User: What surface does this nanobody cover on its target, a Kazal-like domain-containing protein from placental mammals?

Target: MSFFSSWMKAIFIIVLLFPPHSETALLSPGTAPDCHVYKDRLHLCNRERKLICATNGQTYRNPCIFCRERIASRGRFDFTRYGAC

Starting nanobody: EVQLLESGGGEVQPGGSLRLSCAASGFTFSESIMSWYRQAPGKQREWVSYIISDGSTSYAESVKGRFTISRDNAKNTLYLQMSSLRAEDTAVYYCAKLVLVRRAGGISDFSYVWGQGTLVTVKP

Predicted structure:
Amino acid sequence: MSFFSSWMKAIFIIVLLFPPHSETALLSPGTAPDCHVYKDRLHLCNRERKLICATNGQTYRNPCIFCRERIASRGRFDFTRYGAC
Amino acid sequence: EVQLLESGGGEVQPGGSLRLSCAASGFTFSESIMSWYRQAPGKQREWVSYIISDGSTSYAESVKGRFTISRDNAKNTLYLQMSSLRAEDTAVYYCAKLVLVRRAGGISDFSYVWGQGTLVTVKP
Repeated sequence: MSFFSSWMKAIFIIVLLFPPHSETALLSPGTAPDCHVYKDRLHLCNRERKLICATNGQTYRNPCIFCRERIASRGRFDFTRYGAC
Repeated sequence: EVQLLESGGGEVQPGGSLRLSCAASGFTFSESIMSWYRQAPGKQREWVSYIISDGSTSYAESVKGRFTISRDNAKNTLYLQMSSLRAEDTAVYYCAKLVLVRRAGGISDFSYVWGQGTLVTVKP
């Protein structure tokens, strides 16, 4: 009884000392941008900073830039997550 | 390096037609989005049209139904067929491509590459 309780306390303390990193939550995949909505407005990409990491290893400034290049390449790369690679 | 060279400009009567060409080099033309812009004297440069790699097109409202953008991927050439020309179409016309540039932190962003421009004058 106390032996298992001591082990449970040690495991619980380790988990409490090493919580999931907030940067992991910030880098969660989220919903990929719908590039169809950009197809008629590719001349209007703004400079908003909402980074996208793509499967080609590139970090794009925002969804509009990502979608423009994905459309130009005919879908040669995909969305991985928001944030830098 | 990306190079763009426009040709085909000139003087035309109202209601007339012209075809502009843009010879492109230094990139994979067939996988590009290509654009036409124009700049009237004393005005800011404005977007006219673009064509996507799949052949889909988009036009500024002021030119819809009068201008047709097209591409010949075998010749690395972009075209703008202009018809029903009006005095307000008088401008220098530019072929353009957005290229990716690397900014601080390795972030991919845009820069424009422009041709030298070709002058279109619609006589009064």

Expert: It covers helical stretches around the target's Leu42 and Arg68, a strand from Gln58 to Tyr60, and nearby loops. Numbering is sequential along each chain. All structures and outcomes here are computed predictions, with no binding measurements behind them.

User: What about aspartate in place of the binder's Ile52, which touches target Lys39, Leu42 and Ile71 from CDR2?

Expert: This mutant is predicted to bind more tightly and becomes the template. Asp52 forms a salt bridge with target Arg68, and binder Ser58 gains a hydrogen bond to target Asp40's backbone. These apparently outweigh the losses, including binder Glu31's salt bridge with target Arg76.

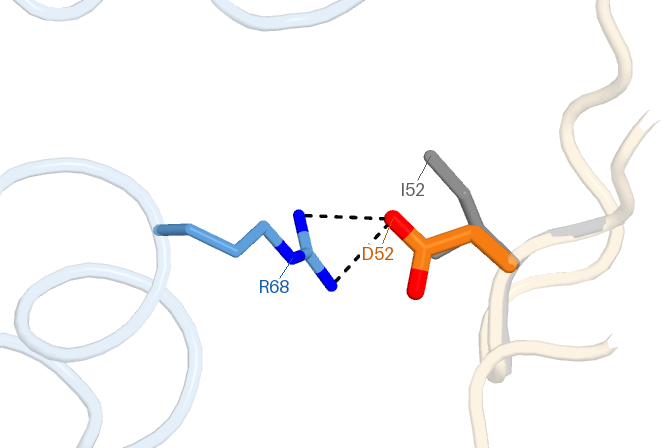
Aspartate (orange) in place of Ile52 (gray), with target Arg68 (blue). Throughout, dashed lines are the polar contacts of just the one model drawn; the text counts only contacts that most of the models share.

User: And valine in place of CDR3's Leu100, which rests against target Glu69?

Expert: It is expected to hurt greatly. Valine still reaches Glu69, but binder Tyr50 and Ser58 lose hydrogen bonds to the target backbone. Perhaps the shorter side chain alters how the binder sits.

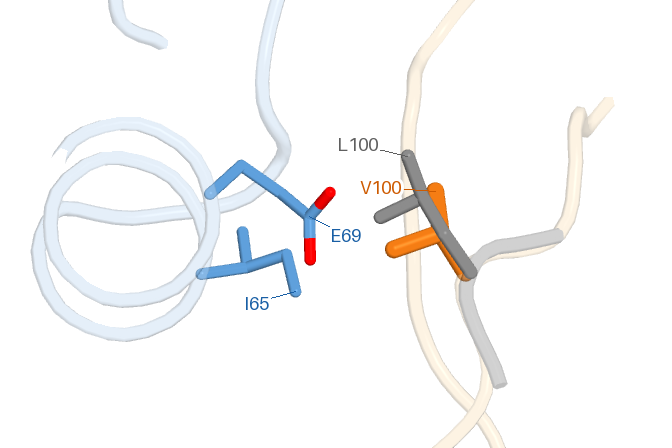
Valine in place of Leu100, with target Ile65 and Glu69.

User: In CDR3, Ser108 hydrogen-bonds to target Gln58, touches Tyr60 and pairs backbones with Thr59 and Arg61. Binder Asp109 touches target Ile65 and salt-bridges Arg61. What about glycine in place of Ser108 and serine in place of Asp109?

Expert: The pair underperforms badly in silico, with no reliable binding pose. Added flexibility or the lost charge could be responsible.

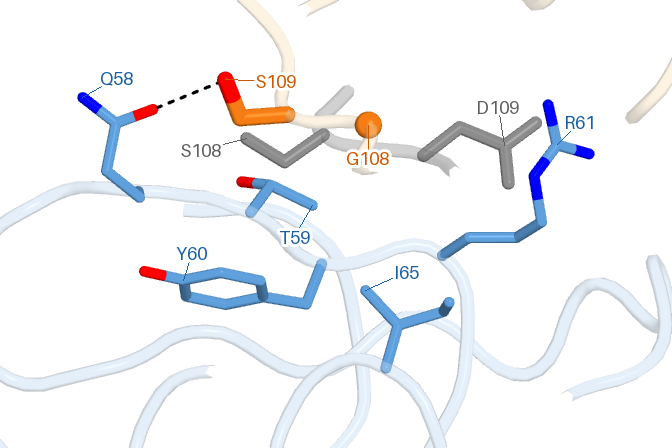
Glycine and serine in place of Ser108 and Asp109, with target Gln58 to Arg61 and Ile65.

User: What about just aspartate in place of Ser108, beside that target strand?

Expert: Predicted binding is far weaker, and no dependable complex emerges. A negative charge may be poorly tolerated there.

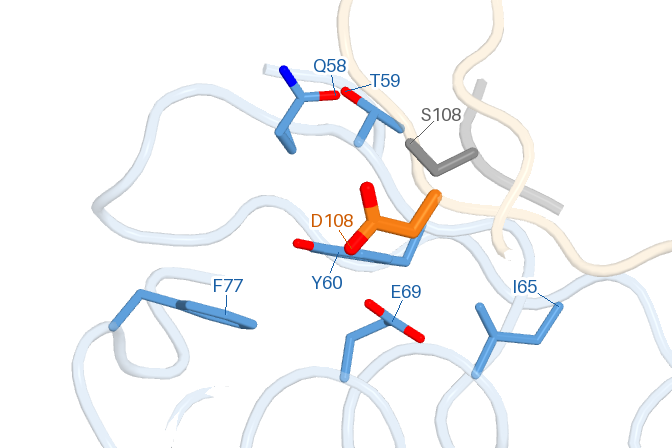
Aspartate in place of Ser108, overlaid on the template's pose, with target Gln58, Tyr60 and Glu69.

User: And leucine in place of Ser108, with proline in place of Phe110, which contacts target Cys45, Ile65 and Arg68?

Expert: Together they are expected to reduce affinity. Leu108 keeps the backbone pairing, while Pro110 touches target Arg61 and Ile65 and hydrogen-bonds through its backbone to Arg47. Losing the aromatic ring and binder Asp52's salt bridge may contribute.

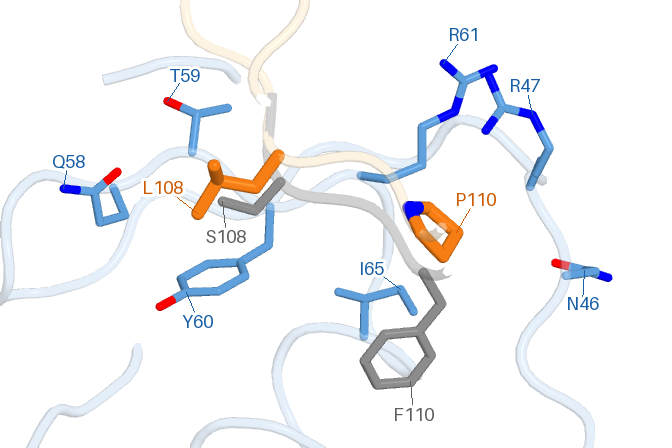
Leucine and proline in place of Ser108 and Phe110, with target Arg47, Tyr60, Arg61 and Ile65.

User: CDR3's Ile107 lies against target Leu51 and Arg61. What about phenylalanine in place of Ile107, plus proline in place of Ser108?

Expert: This mutant is predicted to bind far more weakly, and its placement is uncertain. Proline lacks the amide hydrogen used in strand pairing, though either mutation could be responsible.

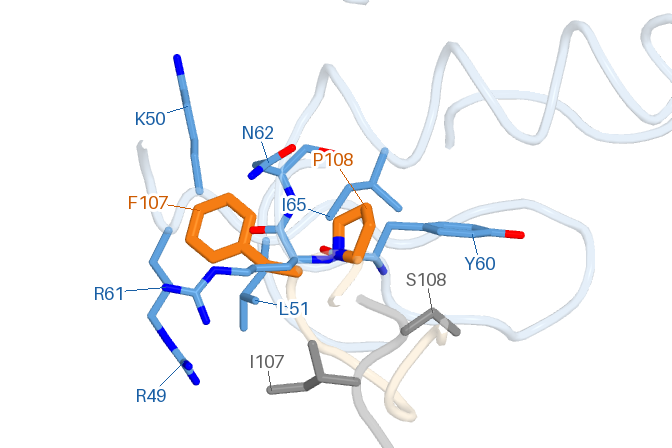
Phenylalanine and proline in place of Ile107 and Ser108, overlaid on the template's pose, with target Leu51, Tyr60 and Arg61.

User: And phenylalanine in place of Ile107 alone?

Expert: That is expected to hurt severely even without proline. No trustworthy pose results; the ring may not fit where isoleucine does.

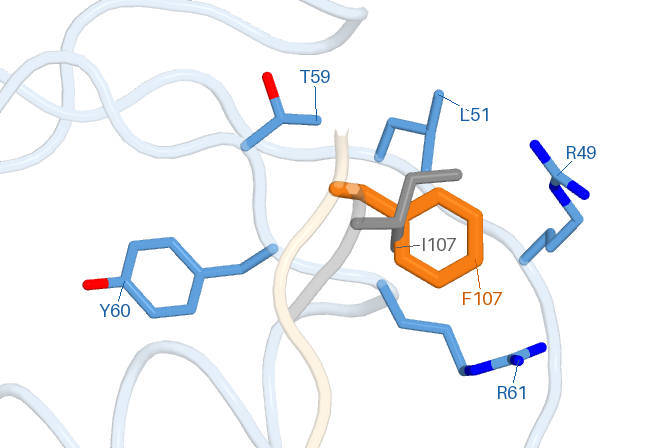
Phenylalanine in place of Ile107, with target Arg49, Leu51 and Arg61.

User: What about threonine in place of CDR2's Ser58, which bonds to target Asp40's backbone, with lysine in place of Ser108 at the target strand?

Expert: The pair outperforms the template in silico and is carried forward alongside Asp52. Thr58 rests against Asp40, while Lys108 lies along target Gln58 and Tyr60 and keeps the backbone pairing. Better packing may offset lost hydrogen bonds, including binder Arg102's to Gln58, but neither mutation can take sole credit.

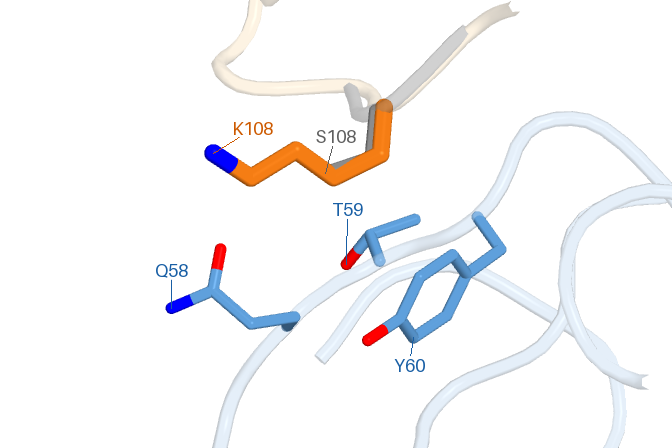
Lysine in place of Ser108, with target Gln58, Thr59 and Tyr60.

User: CDR2's Tyr50 hydrogen-bonds to the target backbone at Lys39, Arg41 and Leu42. What about methionine in place of Tyr50, with alanine in place of Asp109, target Arg61's partner?

Expert: Affinity is expected to fall sharply, and the binder cannot be placed reliably. A hydroxyl and a charge disappear together, and either could matter.

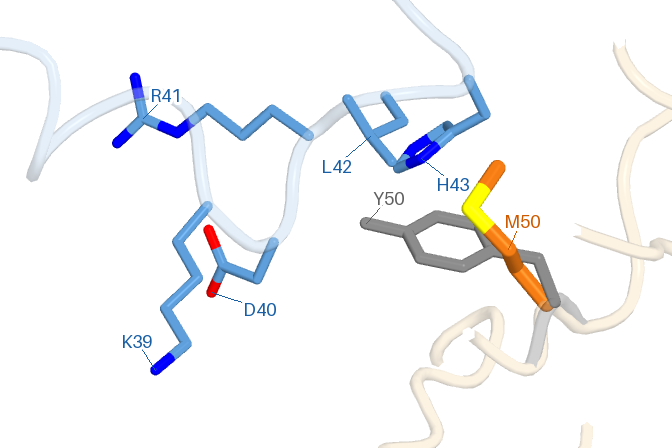
Methionine in place of Tyr50, overlaid on the template's pose, with target Lys39 to His43.

User: And proline in place of Asp52, which pairs with target Arg68?

Expert: It underperforms heavily in silico, without a credible pose. Proline cannot form the salt bridge and may also distort CDR2.

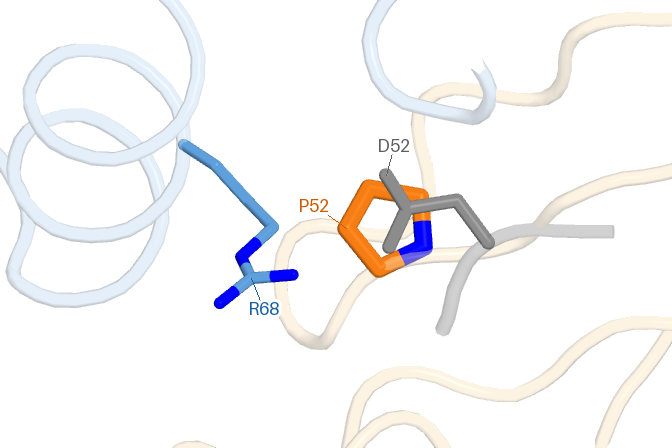
Proline in place of Asp52, with target Arg68.

User: How about glutamine in place of Ile107, next to target Leu51 and Arg61?

Expert: Much weaker binding is predicted, with the arrangement unresolved. A polar amide probably suits Leu51 poorly; since phenylalanine also fares badly, shape seems to matter too.

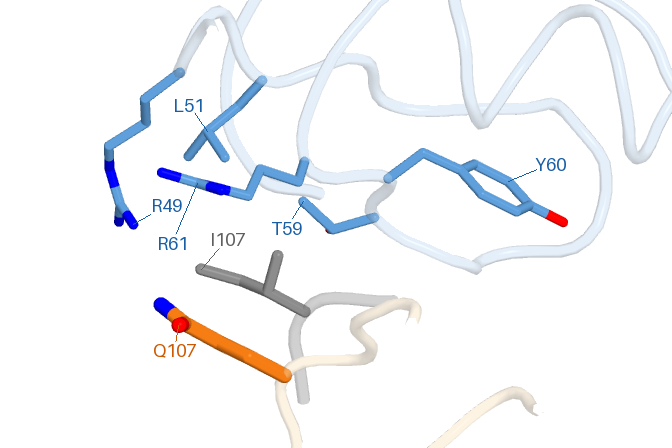
Glutamine in place of Ile107, overlaid on the template's pose, with target Leu51 and Arg61.

User: And valine in place of Phe110, whose ring meets target Cys45, Ile65 and Arg68?

Expert: It is expected to reduce affinity greatly, and yields no convincing complex. Valine is hydrophobic but probably too small to span that patch.

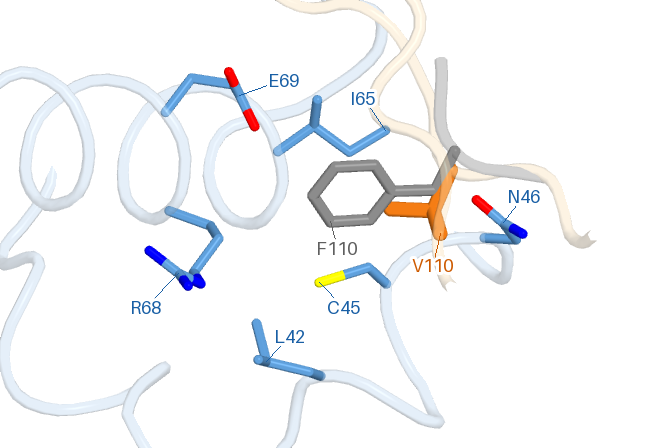
Valine in place of Phe110, overlaid on the template's pose, with target Cys45, Ile65 and Arg68.

User: What about glycine in place of Asp109, beside target Arg61 and Ile65?

Expert: This mutant is predicted to bind far more weakly, with no settled pose. The single mutation suggests Asp109 matters in itself, through its salt bridge or by keeping the loop less flexible.

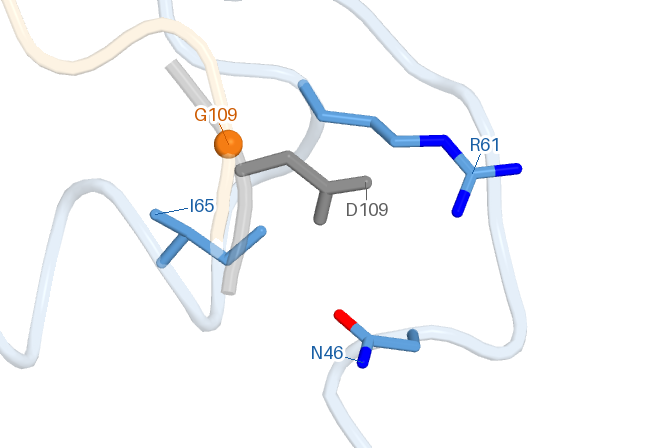
Glycine in place of Asp109, overlaid on the template's pose, with target Asn46, Arg61 and Ile65.

User: And valine in place of Lys108, which lies along target Gln58 and Tyr60?

Expert: That is expected to hurt. Valine keeps the backbone pairing and the Tyr60 contact but loses Gln58, plausibly because it is shorter.

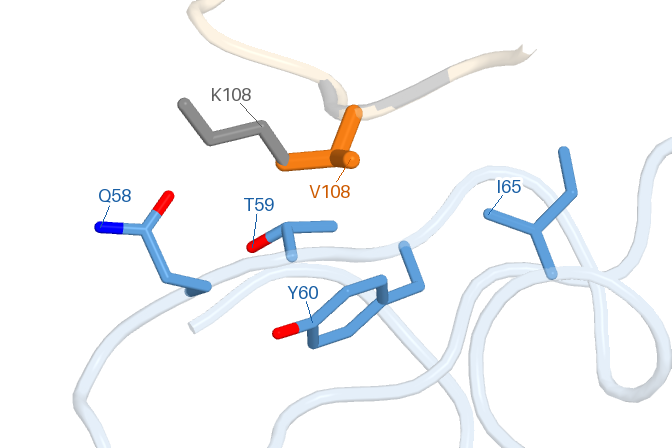
Valine in place of Lys108, with target Gln58, Thr59, Tyr60 and Ile65.

User: CDR1's Ile33 touches target Arg68. What about proline in place of Ile33, with threonine in place of Lys108?

Expert: In silico, the pair underperforms by a wide margin. Thr108 keeps the pairing and hydrogen-bonds to target Gln58, but the binder shifts and its Tyr50 loses its hydrogen bonds to the target backbone. That shift may explain the drop, and either mutation could cause it.

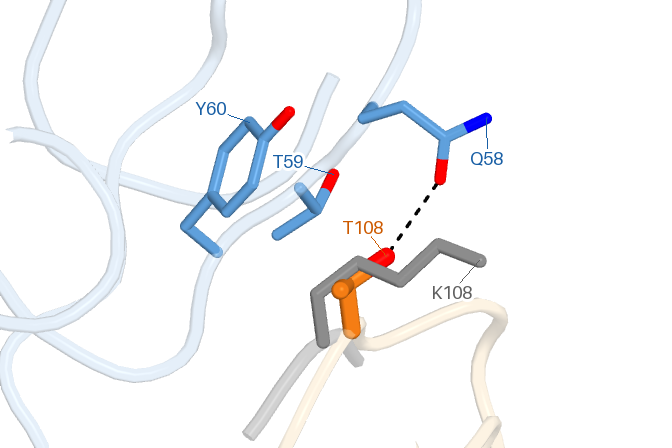
Threonine in place of Lys108, with target Gln58, Thr59 and Tyr60.

User: And tyrosine in place of Lys108, against the same target strand?

Expert: Binding is predicted to be much weaker. Tyrosine keeps lysine's partners, so the contacts do not explain this result.

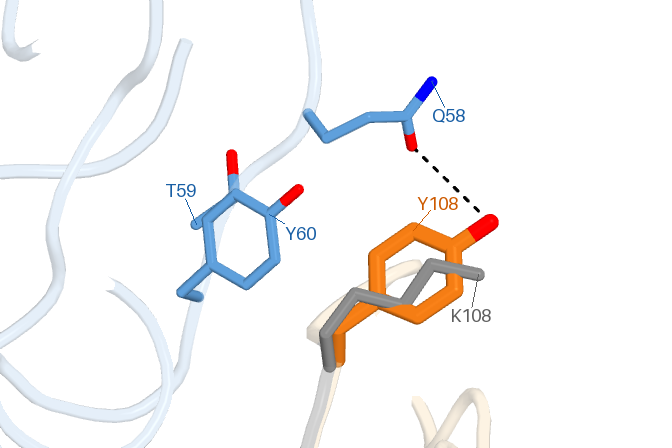
Tyrosine in place of Lys108, with target Gln58, Thr59 and Tyr60.

User: What about threonine in place of Ile33 and alanine in place of Thr58, which touch target Arg68 and Asp40, respectively?

Expert: They are expected to reduce affinity. Thr33 hydrogen-bonds to Arg68 and touches target Leu42, but Ala58 hardly reaches Asp40, and binder Tyr50 loses its bond to Leu42's backbone. The losses seemingly outweigh the gains, though neither mutation is isolated.

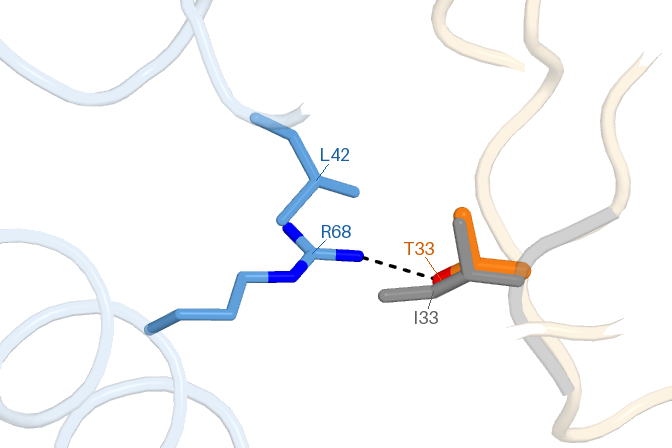
Threonine in place of Ile33, with target Leu42 and Arg68.

User: And leucine in place of Tyr50, which contacts the target from Lys39 to Leu42?

Expert: It underperforms in silico. Leucine retains only the packing against Leu42, suggesting that tyrosine's reach and hydroxyl are useful.

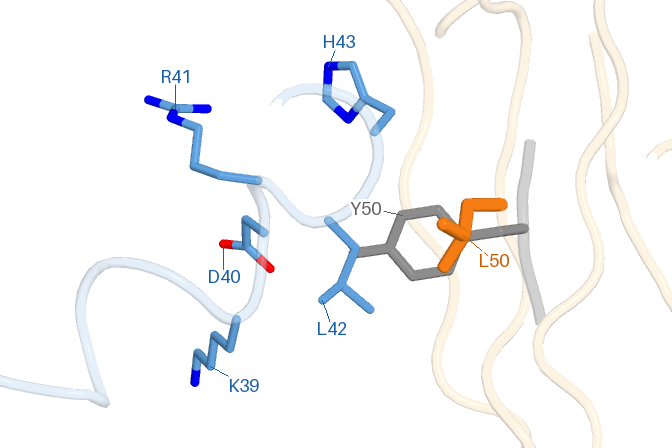
Leucine in place of Tyr50, with target Lys39 to His43.

User: What about alanine in place of CDR3's Gly106, which grazes target Thr59, with glutamine in place of Ile107, beside target Leu51?

Expert: The mutant is predicted to bind far more weakly and has no reliable placement. Glutamine alone does likewise, so alanine's effect is unclear.

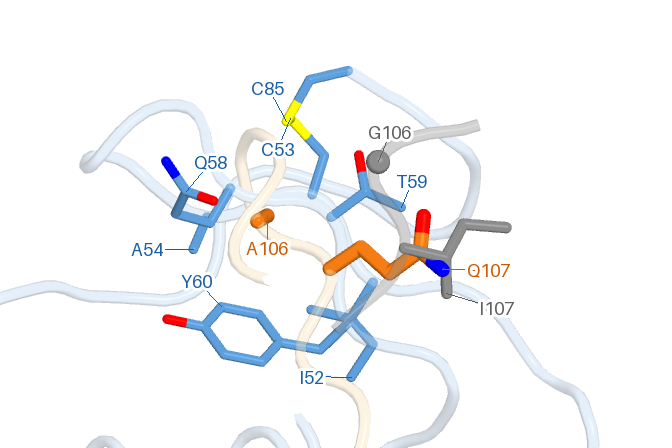
Alanine and glutamine in place of Gly106 and Ile107, overlaid on the template's pose, with target Gln58, Thr59 and Tyr60.

User: Which design is best overall?

Expert: The template with aspartate in place of Ile52, threonine in place of Ser58 and lysine in place of Ser108. It is predicted to bind far more tightly than the starting nanobody, with a confidently modelled interface.

Its sequence: EVQLLESGGGEVQPGGSLRLSCAASGFTFSESIMSWYRQAPGKQREWVSYIDSDGSTTYAESVKGRFTISRDNAKNTLYLQMSSLRAEDTAVYYCAKLVLVRRAGGIKDFSYVWGQGTLVTVKP

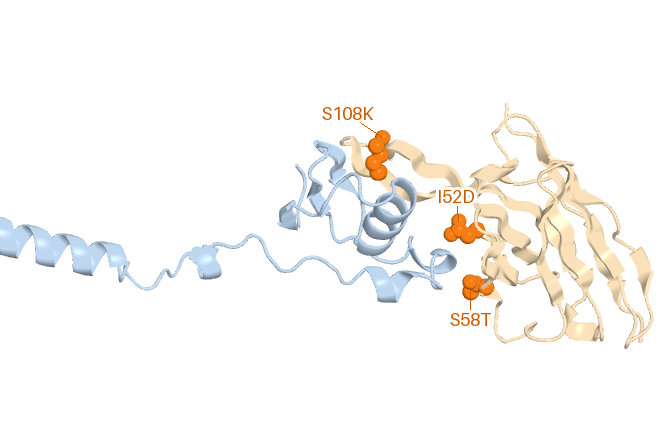
The whole complex, with the target pale blue, the binder pale orange and the mutated side chains as orange spheres.

User: What does this target want from a binder?

Expert: The predictions favor a CDR3 that pairs backbones with target Thr59 and Arg61, with lysine's long, flexible chain at binder position 108. Around it, they favor branched, hydrophobic Ile107 against target Leu51, acidic Asp109 against target Arg61, aromatic Phe110 across target Cys45, Ile65 and Arg68, and leucine over valine at binder position 100.

Elsewhere they favor acidic Asp52 and hydrophobic Ile33 beside target Arg68, Tyr50's hydroxyl against the target backbone, and Thr58 against target Asp40, although the evidence for positions 33 and 58 comes only from paired mutations. Framework Trp47 touches target His43 but is untested.

In the binder, the predictions argue against shrinking Tyr50 or Phe110, removing Asp109's side chain, or using phenylalanine or glutamine at 107, or aspartate, valine or tyrosine at 108. Every mutant that introduces proline or glycine into these loops also underperforms in silico.